Researcher: The target is a YCII-related domain-containing protein from Sphingomonadales: MTATGWKLDPACRELLLDLFPPHWHDMIADHITLAGHAAKDAPLPTETTATVIGHADDGEGLEALVVAIAGSAKRPDGSIFHITWSLDRALGRKAVESNELLTRDGWRPLAVPIEITIIPARF

The starting design is a 76-residue minibinder: SSLIEEDLELAEYFDQLDAQAEAMRVFEENGVVLSQDEKLAFVREIAKRQREFAAGSGGIANLSPAERARLWRERQ

Computed backbone of the complex, before any changes:
């Protein structure tokens, strides 16, 4: 199984790290998933820009940024586009938990949305 | 610039997102128009001050947002 989505442009990643210093010890700040179980030959997405529109931190070792792509934060399956930002592995946290964080606990909108460049990728 | 400095001082007393939202509200109410680059510089400075403040022992970063806002008002 292969995931498709986007990696963050390196300069935009550094900008976002300055704007949102990781709260937890394990910085991730790596990618945005479009589909987690795609065929190895599934086409890559074509979007090259995203807007960071939200932030979530459960206070228990998981932090994520919410992104809009092509005007929506909603993935085709109804879940929420995001970048897992930081987590605390010593508390047993895993990146996959960001999906439940955002859907069950919600997220806070940013007063200053940030446009970034993203790079279609498999990972 | 005094509005910008006052809002940056808020960063010590509010969580980062509350500080950003309050600052943008104050700027709008006072007719201050910022470019996107100016807004991002402000957000970056808030993050820097929060990070430096959280590193201090016994700092107000351990207080609830409401308690931090109260301390800010008391220092005005």
């Amino acid at each position: 199984m292969t995931a498709t989505g986007w990696k963050l442009d390196p300069a935009c990643r550094e900008l976002l790290l300055d704007l949102f210093p990781p709260h937890w010890h394990d910085m991730i700040a790596d990618h945005i998933t479009l589909a987690g179980h795609a065929a190895k030959d599934a086409p890559l997405p074509t979007e090259t820009t995203a807007t960071v529109i939200g932030h979530a931190d459960d206070g228990e070792g998981l932090e994520a940024l919410v992104v809009a792509i092509a005007g929506s934060a909603k993935r085709p399956d109804g879940s929420i586009f995001h970048i897992t930002w930081s987590l605390d592995r010593a508390l047993g946290r895993k990146a996959v938990e960001s999906n439940e964080l955002l859907t069950r606990d919600g997220w806070r909108p940013l007063a200053v949305p940030i446009e970034i460049t993203i790079i279609p990728a498999r990972f | 610039s005094s509005l910008i400095e006052e809002d940056l001082e808020l960063a010590e007393y509010f969580d980062q997102l509350d500080a950003q939202a309050e600052a943008m509200r104050v700027f709008e109410e006072n007719g201050v128009v910022l470019s996107q680059d100016e807004k991002l510089a402000f957000v970056r400075e808030i993050a820097k001050r929060q990070r430096e403040f959280a590193a201090g022992s016994g700092g107000i970063a351990n207080l609830s947002p409401a308690e931090r806002a109260r301390l800010w008002r008391e220092r005005q």

Where do they meet?

Modeller: The site spans the target's helical Leu15, Asp18 and Leu19, its strand residues His55 and Ile114, and loops bearing Phe20, Pro21 and Arg108 through Pro113. The binder mainly uses its second and third helices. Every structure and outcome here is computed, and none is an experimental measurement.

Researcher: What do D15E and A21W do? The binder's loop residue Asp15 forms a salt bridge with target Arg108, and its Ala21, on helix 2, grazes target Ala111.

Modeller: Computed binding goes down sharply, leaving no reliable docking arrangement. Glutamate keeps the charge but lengthens its reach, and tryptophan may be too bulky. Either could be responsible.

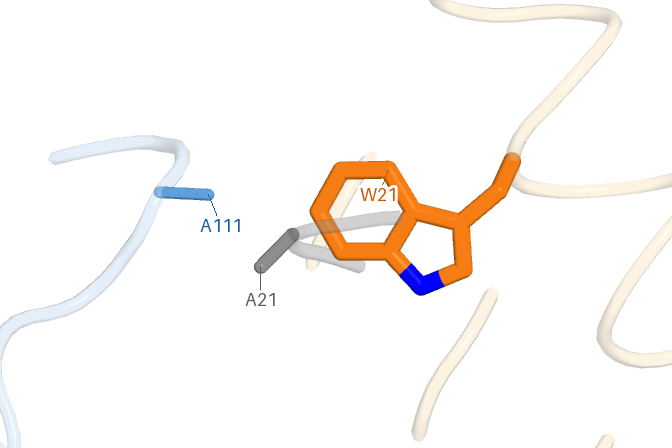
A21W beside target Ala111, overlaid on the earlier pose, with the old side chain gray, the new one orange and target residues blue. These views use one predicted model apiece and draw its polar contacts as dashes; the text goes by what most predictions agree on, which may be fewer bonds.

Researcher: And A21Q with L40M? Besides Ala21, this changes the binder's Leu40 on helix 3, which lightly touches target Leu19, Val112 and Ile114.

Modeller: This is a much poorer predicted binder, and its placement is uncertain. Both side chains are longer, so crowding is plausible.

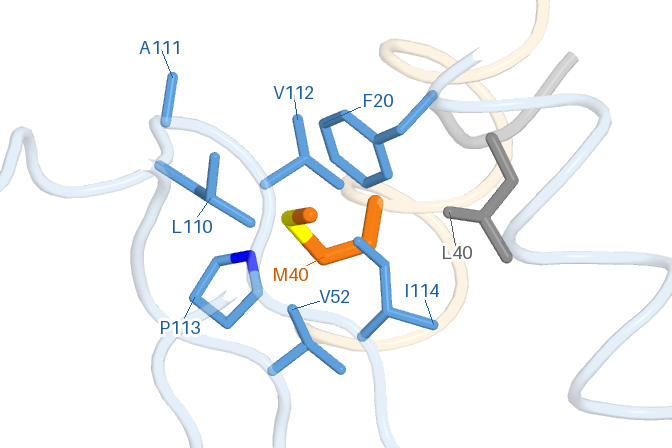
L40M overlaid on the earlier pose, near target Phe20, Val112 and Ile114.

Researcher: Suppose L17I accompanies A21I. On helix 2, the binder's Leu17 rests against target His55 and Arg108, while Ala21 skims target Ala111.

Modeller: The pair is predicted to be strongly deleterious, with no trustworthy pose. All three larger residues at binder position 21 accompany large losses, suggesting limited room, though none appears alone.

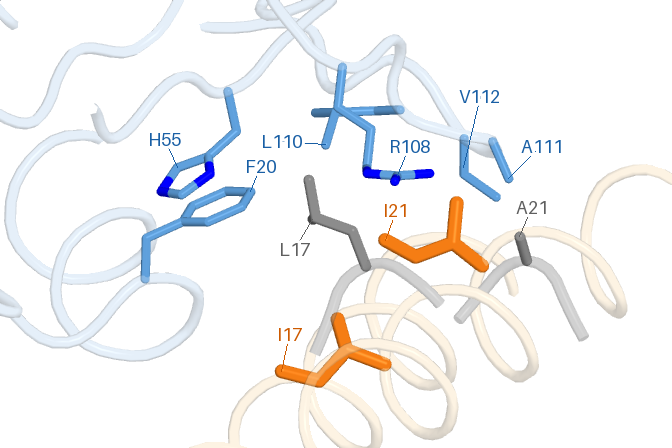
L17I and A21I with target His55, Arg108 and Ala111.

Researcher: What about Q36N and K39R on helix 3? The binder's Gln36 hydrogen-bonds to the backbone of target Pro113, and its Lys39 lies against target Val112.

Modeller: They are predicted to destabilize the complex greatly, and no convincing arrangement emerges. Asparagine may fall short of that backbone, or arginine's broader tip may fit badly.

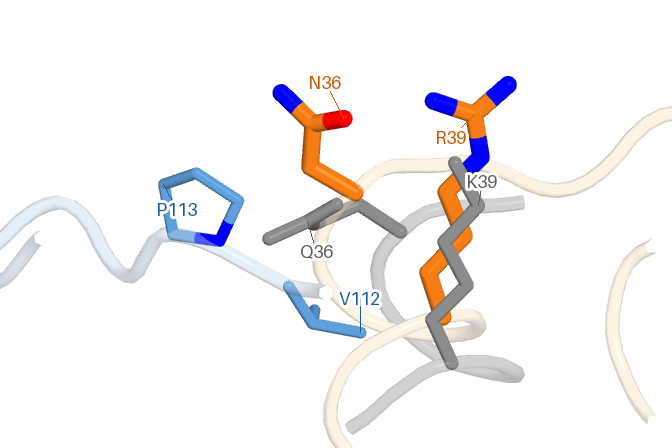
Q36N and K39R overlaid on the earlier pose, by target Val112 and Pro113.

Researcher: How do K39I and R51I fare? The binder's Lys39 contacts target Val112, and its Arg51, also on helix 3, contacts target Pro21.

Modeller: Computed binding falls a long way, and the binder cannot be placed with confidence. Short, branched isoleucine may not reach where these long chains do, and two positive charges disappear.

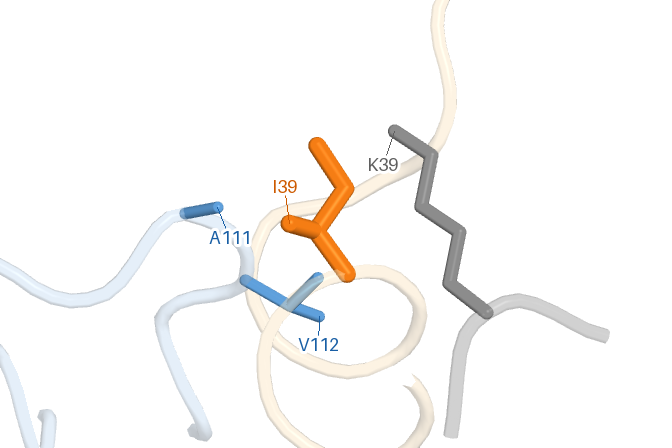
K39I overlaid on the earlier pose, near target Ala111 and Val112.

Researcher: Consider Q16F with L40V. The binder's Gln16, on helix 2, hydrogen-bonds to the backbone of target Leu19, and its Leu40 brushes target Leu19, Val112 and Ile114.

Modeller: This is a better predicted binder and replaces the start as the running best. Phe16 packs against target Leu19 and Phe20, and Val40 against target Ile114. The binder's Gln20 gains a hydrogen bond to target Val112's backbone, and its Arg44 settles against target Leu15 and Leu19, although binder Val43 leaves target Leu19 and binder Ala47 leaves target Pro21. Better nonpolar packing probably helps, but the substitutions cannot be credited separately.

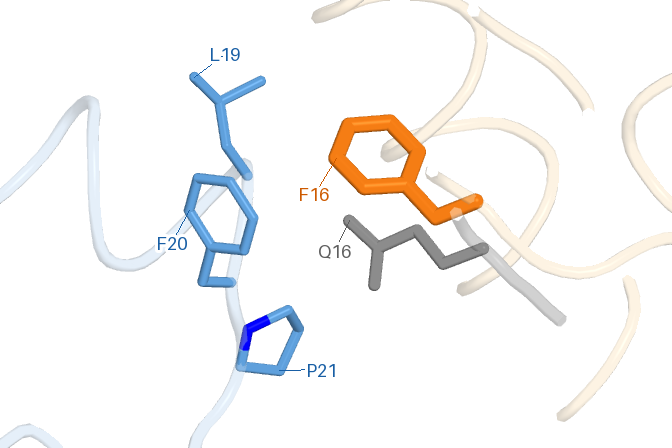
Q16F with target Leu19, Phe20 and Pro21.

Researcher: From there, what about L17F and A47V? The binder's Leu17 now touches target Arg108 and Leu110, and its Ala47, on helix 3, touches target Leu19.

Modeller: Computed binding goes down. Phe17 adds target His55 and Val47 adds target Pro21, but binder Phe16 loses target Leu19, Val40 loses target Ile114, and Arg51 loses a hydrogen bond to target Asp18's backbone. The added bulk may unseat neighbouring contacts.

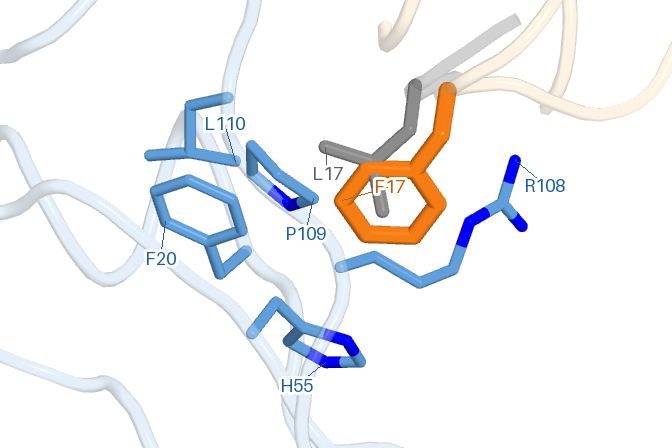
L17F among target His55, Arg108 and Leu110.

Researcher: What does D7L do? The binder's Asp7 sits on helix 1, with no persistent target contact.

Modeller: It is predicted to be strongly beneficial, and this design becomes the running best. Leu7 has no lasting contact either, yet binder Gln20 gains a hydrogen bond to target Ala111's backbone and binder Val40 reaches target Leu15. Leucine favours helices more than aspartate does, so it may steady the fold, but direct contacts do not explain the gain.

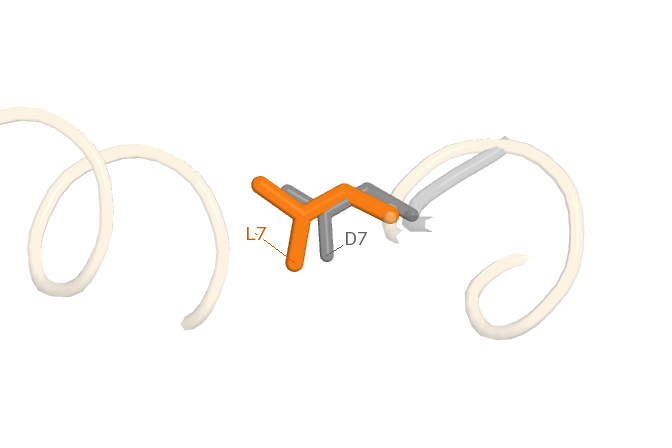
D7L, with no target residue near enough to draw.

Researcher: And F16W with D18A? The binder's Phe16 covers target Leu19 and Phe20, and its Asp18, on helix 2, forms a salt bridge with target Arg108.

Modeller: Together they are predicted to destabilize the complex substantially. Trp16 hydrogen-bonds to target Leu19's backbone and touches target Phe20 and His55, but Ala18 only grazes target Arg108, and binder Val40 loses target Ile114. The missing salt bridge is a likely cost, though the larger ring may contribute.

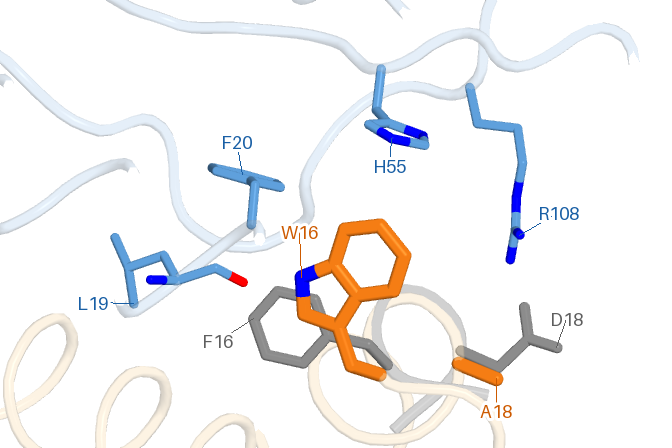
F16W and D18A with target Leu19, Phe20, His55 and Arg108.

Researcher: Take Q20F alone. The binder's Gln20, on helix 2, leans on target Ala111 and hydrogen-bonds to the backbone there and at Val112.

Modeller: Computed binding drops steeply, with no dependable pose. A phenyl ring cannot replace the amide's hydrogen bonds, so it probably leaves that target backbone unsatisfied, and may crowd it.

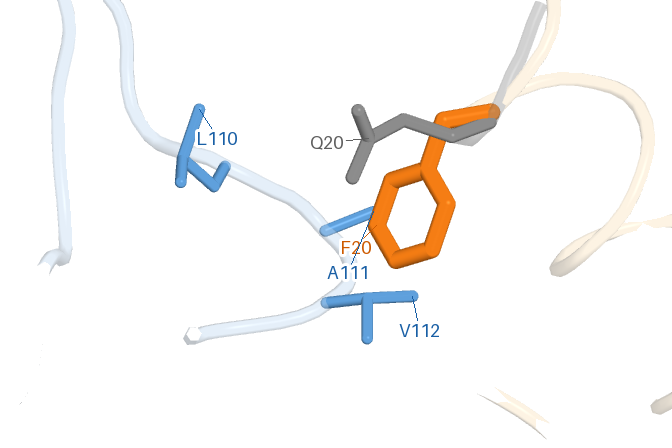
Q20F overlaid on the earlier pose, by target Leu110, Ala111 and Val112.

Researcher: What about D37S? The binder's Asp37, on helix 3, has no steady partner on the target.

Modeller: It is predicted to be neutral, so the running best stands. Ser37 finds no partner either, suggesting this charge matters little.

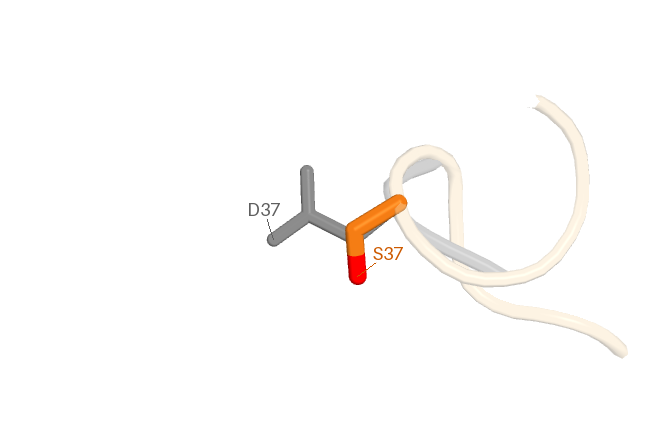
D37S, with no target residue in drawing range.

Researcher: How does L17Y fare? The binder's Leu17 currently nestles among target Phe20, Arg108 and Leu110.

Modeller: It gives a poorer predicted binder. Tyr17 keeps those partners and adds packing and a hydrogen bond with target His55, but binder Gln20 loses its bond to target Ala111's backbone. As with phenylalanine, a ring here may gain local contact at the expense of fit elsewhere.

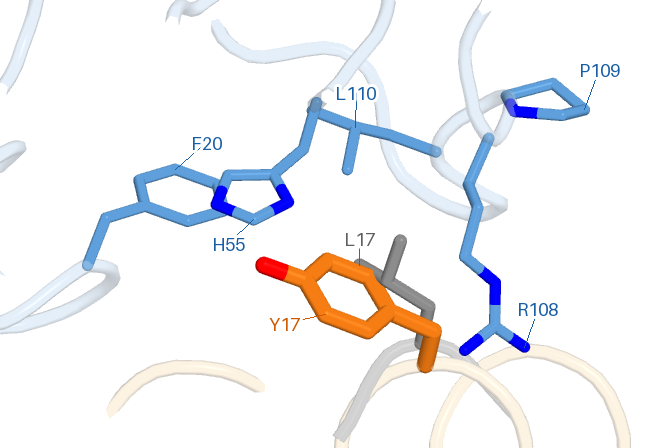
L17Y with target Phe20, His55, Arg108 and Leu110.

Researcher: And M24Y? The binder's Met24, on helix 2, lies against target Val112.

Modeller: This substitution is predicted to be deleterious. Tyr24 still touches target Val112, but binder Val40 loses target Ile114. Flexible methionine may adapt to this loop better than a rigid ring.

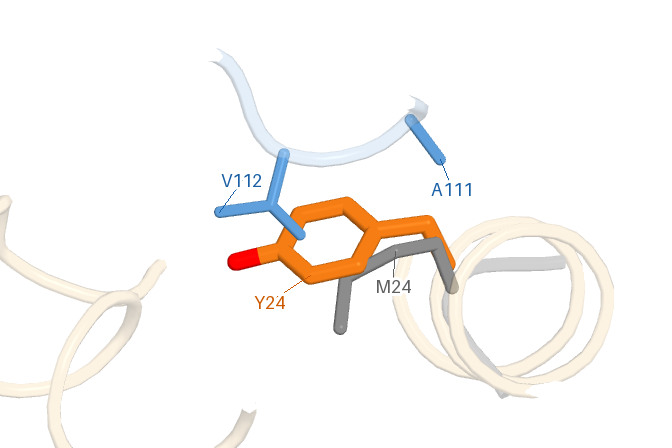
M24Y beside target Ala111 and Val112.

Researcher: What happens with R51K? The binder's Arg51 rests on target Pro21 and hydrogen-bonds to target Asp18's backbone.

Modeller: Computed binding is essentially unchanged, and Arg51 stays. Lys51 only skims both partners, and binder Val40 loses target Leu15 and Ile114. A long, positive side chain may suffice, though the contacts do not show why these losses are tolerated.

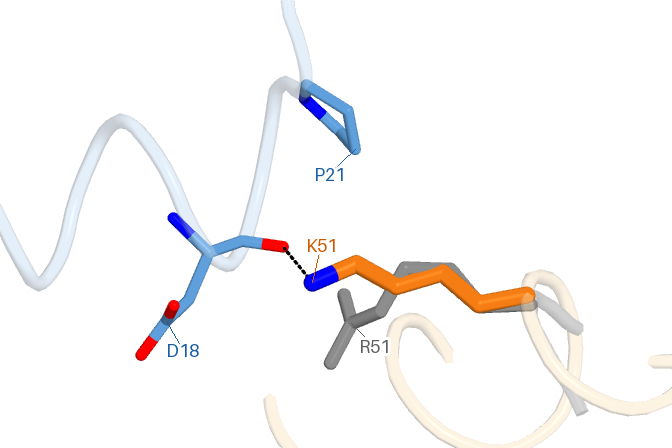
R51K with target Asp18 and Pro21.

Researcher: Consider F16N with A47Y. The binder's Phe16 touches target Leu19 and Phe20, and its Ala47 touches target Leu19.

Modeller: The result is a far poorer predicted binder. Tyr47 spreads over target Leu19, Phe20 and Pro21 and hydrogen-bonds to Leu19's backbone, but Asn16 has no stable contact, and binder Gln20 loses both hydrogen bonds. The new ring may shift the binder while the small polar residue gives up useful packing.

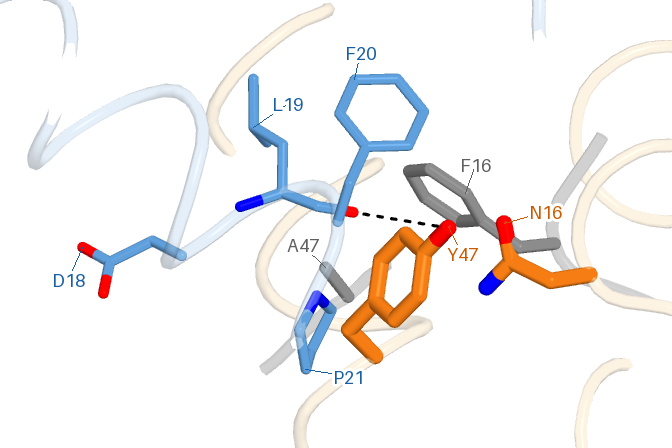
A47Y and F16N near target Leu19, Phe20 and Pro21.

Researcher: What about D15Y and R44K? The binder's Asp15 pairs with target Arg108. Its Arg44, on helix 3, lies across target Leu15 and Leu19 and forms a salt bridge with target Asp18.

Modeller: Computed binding goes down heavily. Tyr15 just brushes target His55 and Arg108, and Lys44 retains only target Leu15. Both salt bridges vanish, along with binder Gln20's bond to target Ala111, so lost polar pairing and thinner packing may both matter.

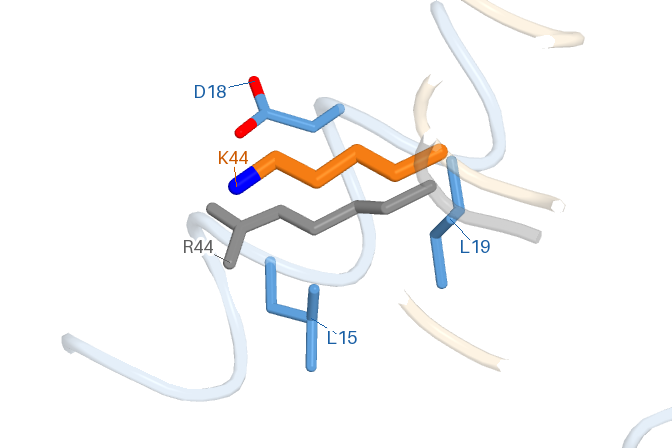
R44K with target Leu15, Asp18 and Leu19.

Researcher: And F16I with R44L? The binder's Phe16 meets target Leu19 and Phe20, while its Arg44 meets both target leucines, 15 and 19, and pairs with target Asp18.

Modeller: The combination is predicted to be neutral and is not carried forward. Ile16 keeps target Phe20, Leu44 keeps both leucines, and binder Val43 regains target Leu19. Nonpolar cover may matter more here than the salt bridge, unless the substitutions offset each other.

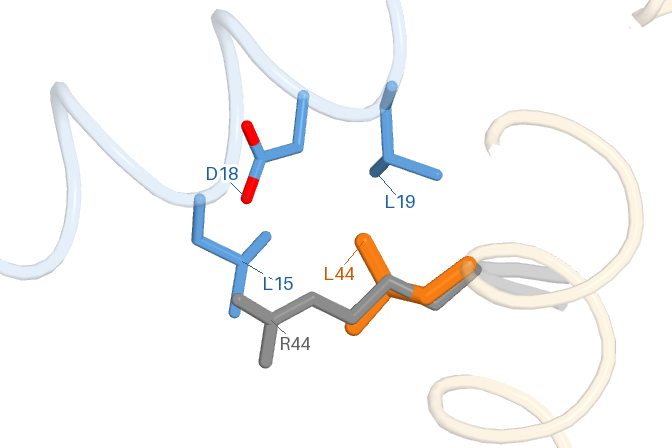
R44L with target Leu15, Asp18 and Leu19.

Researcher: How about D15Y with L17T? The binder's Asp15 forms its salt bridge with target Arg108, and its Leu17 touches target Phe20, Arg108 and Leu110.

Modeller: They are predicted to be highly deleterious. Tyr15 makes no sustained contact, Thr17 touches only target His55, and binder Val40 loses target Leu15 and Ile114. Giving up both charge pairing and packing around target Arg108 probably explains it.

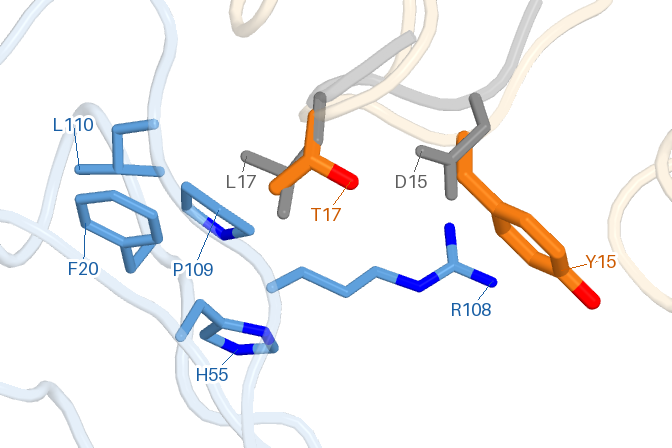
L17T and D15Y near target His55, Arg108 and Leu110.

Researcher: Which design is best overall?

Modeller: The one carrying D7L, Q16F and L40V, a far better predicted binder than the start, with a confidently modelled interface: SSLIEELLELAEYFDFLDAQAEAMRVFEENGVVLSQDEKVAFVREIAKRQREFAAGSGGIANLSPAERARLWRERQ

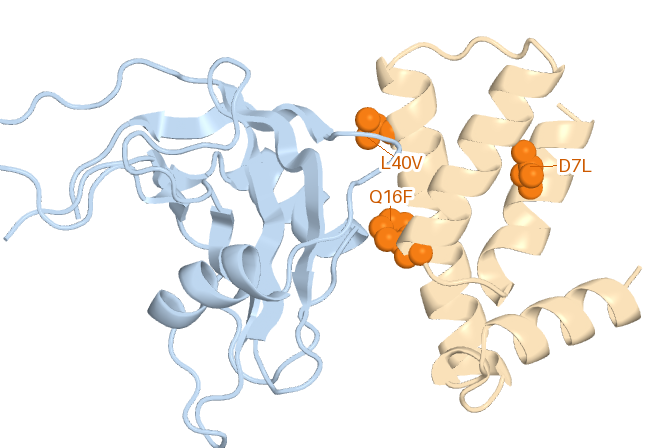
The final complex, with the target pale blue, the binder pale orange and side chains that differ from the start as orange spheres.

Researcher: So what does this target want from a binder?

Modeller: The predictions favor acidic binder residues at 15 and 18 facing target Arg108, leucine at 17 beside it, and glutamine at 20 bonding to the backbone of target Ala111 and Val112. They favor nonpolar cover of target Leu15, Leu19, Phe20 and Ile114, supplied by binder Phe16, Val40 and the stem of Arg44, and leucine at 7, away from the interface. Binder Met24, Gln36 and Lys39 hold the target's Val112 and Pro113, and a long basic residue at 51 suits target Pro21.

They disfavor aromatic rings at binder positions 17, 20 and 24. Enlarging Ala21 or Ala47, altering Gln36 or Lys39, and removing the acids facing target Arg108 also look risky, although that evidence comes only from paired substitutions.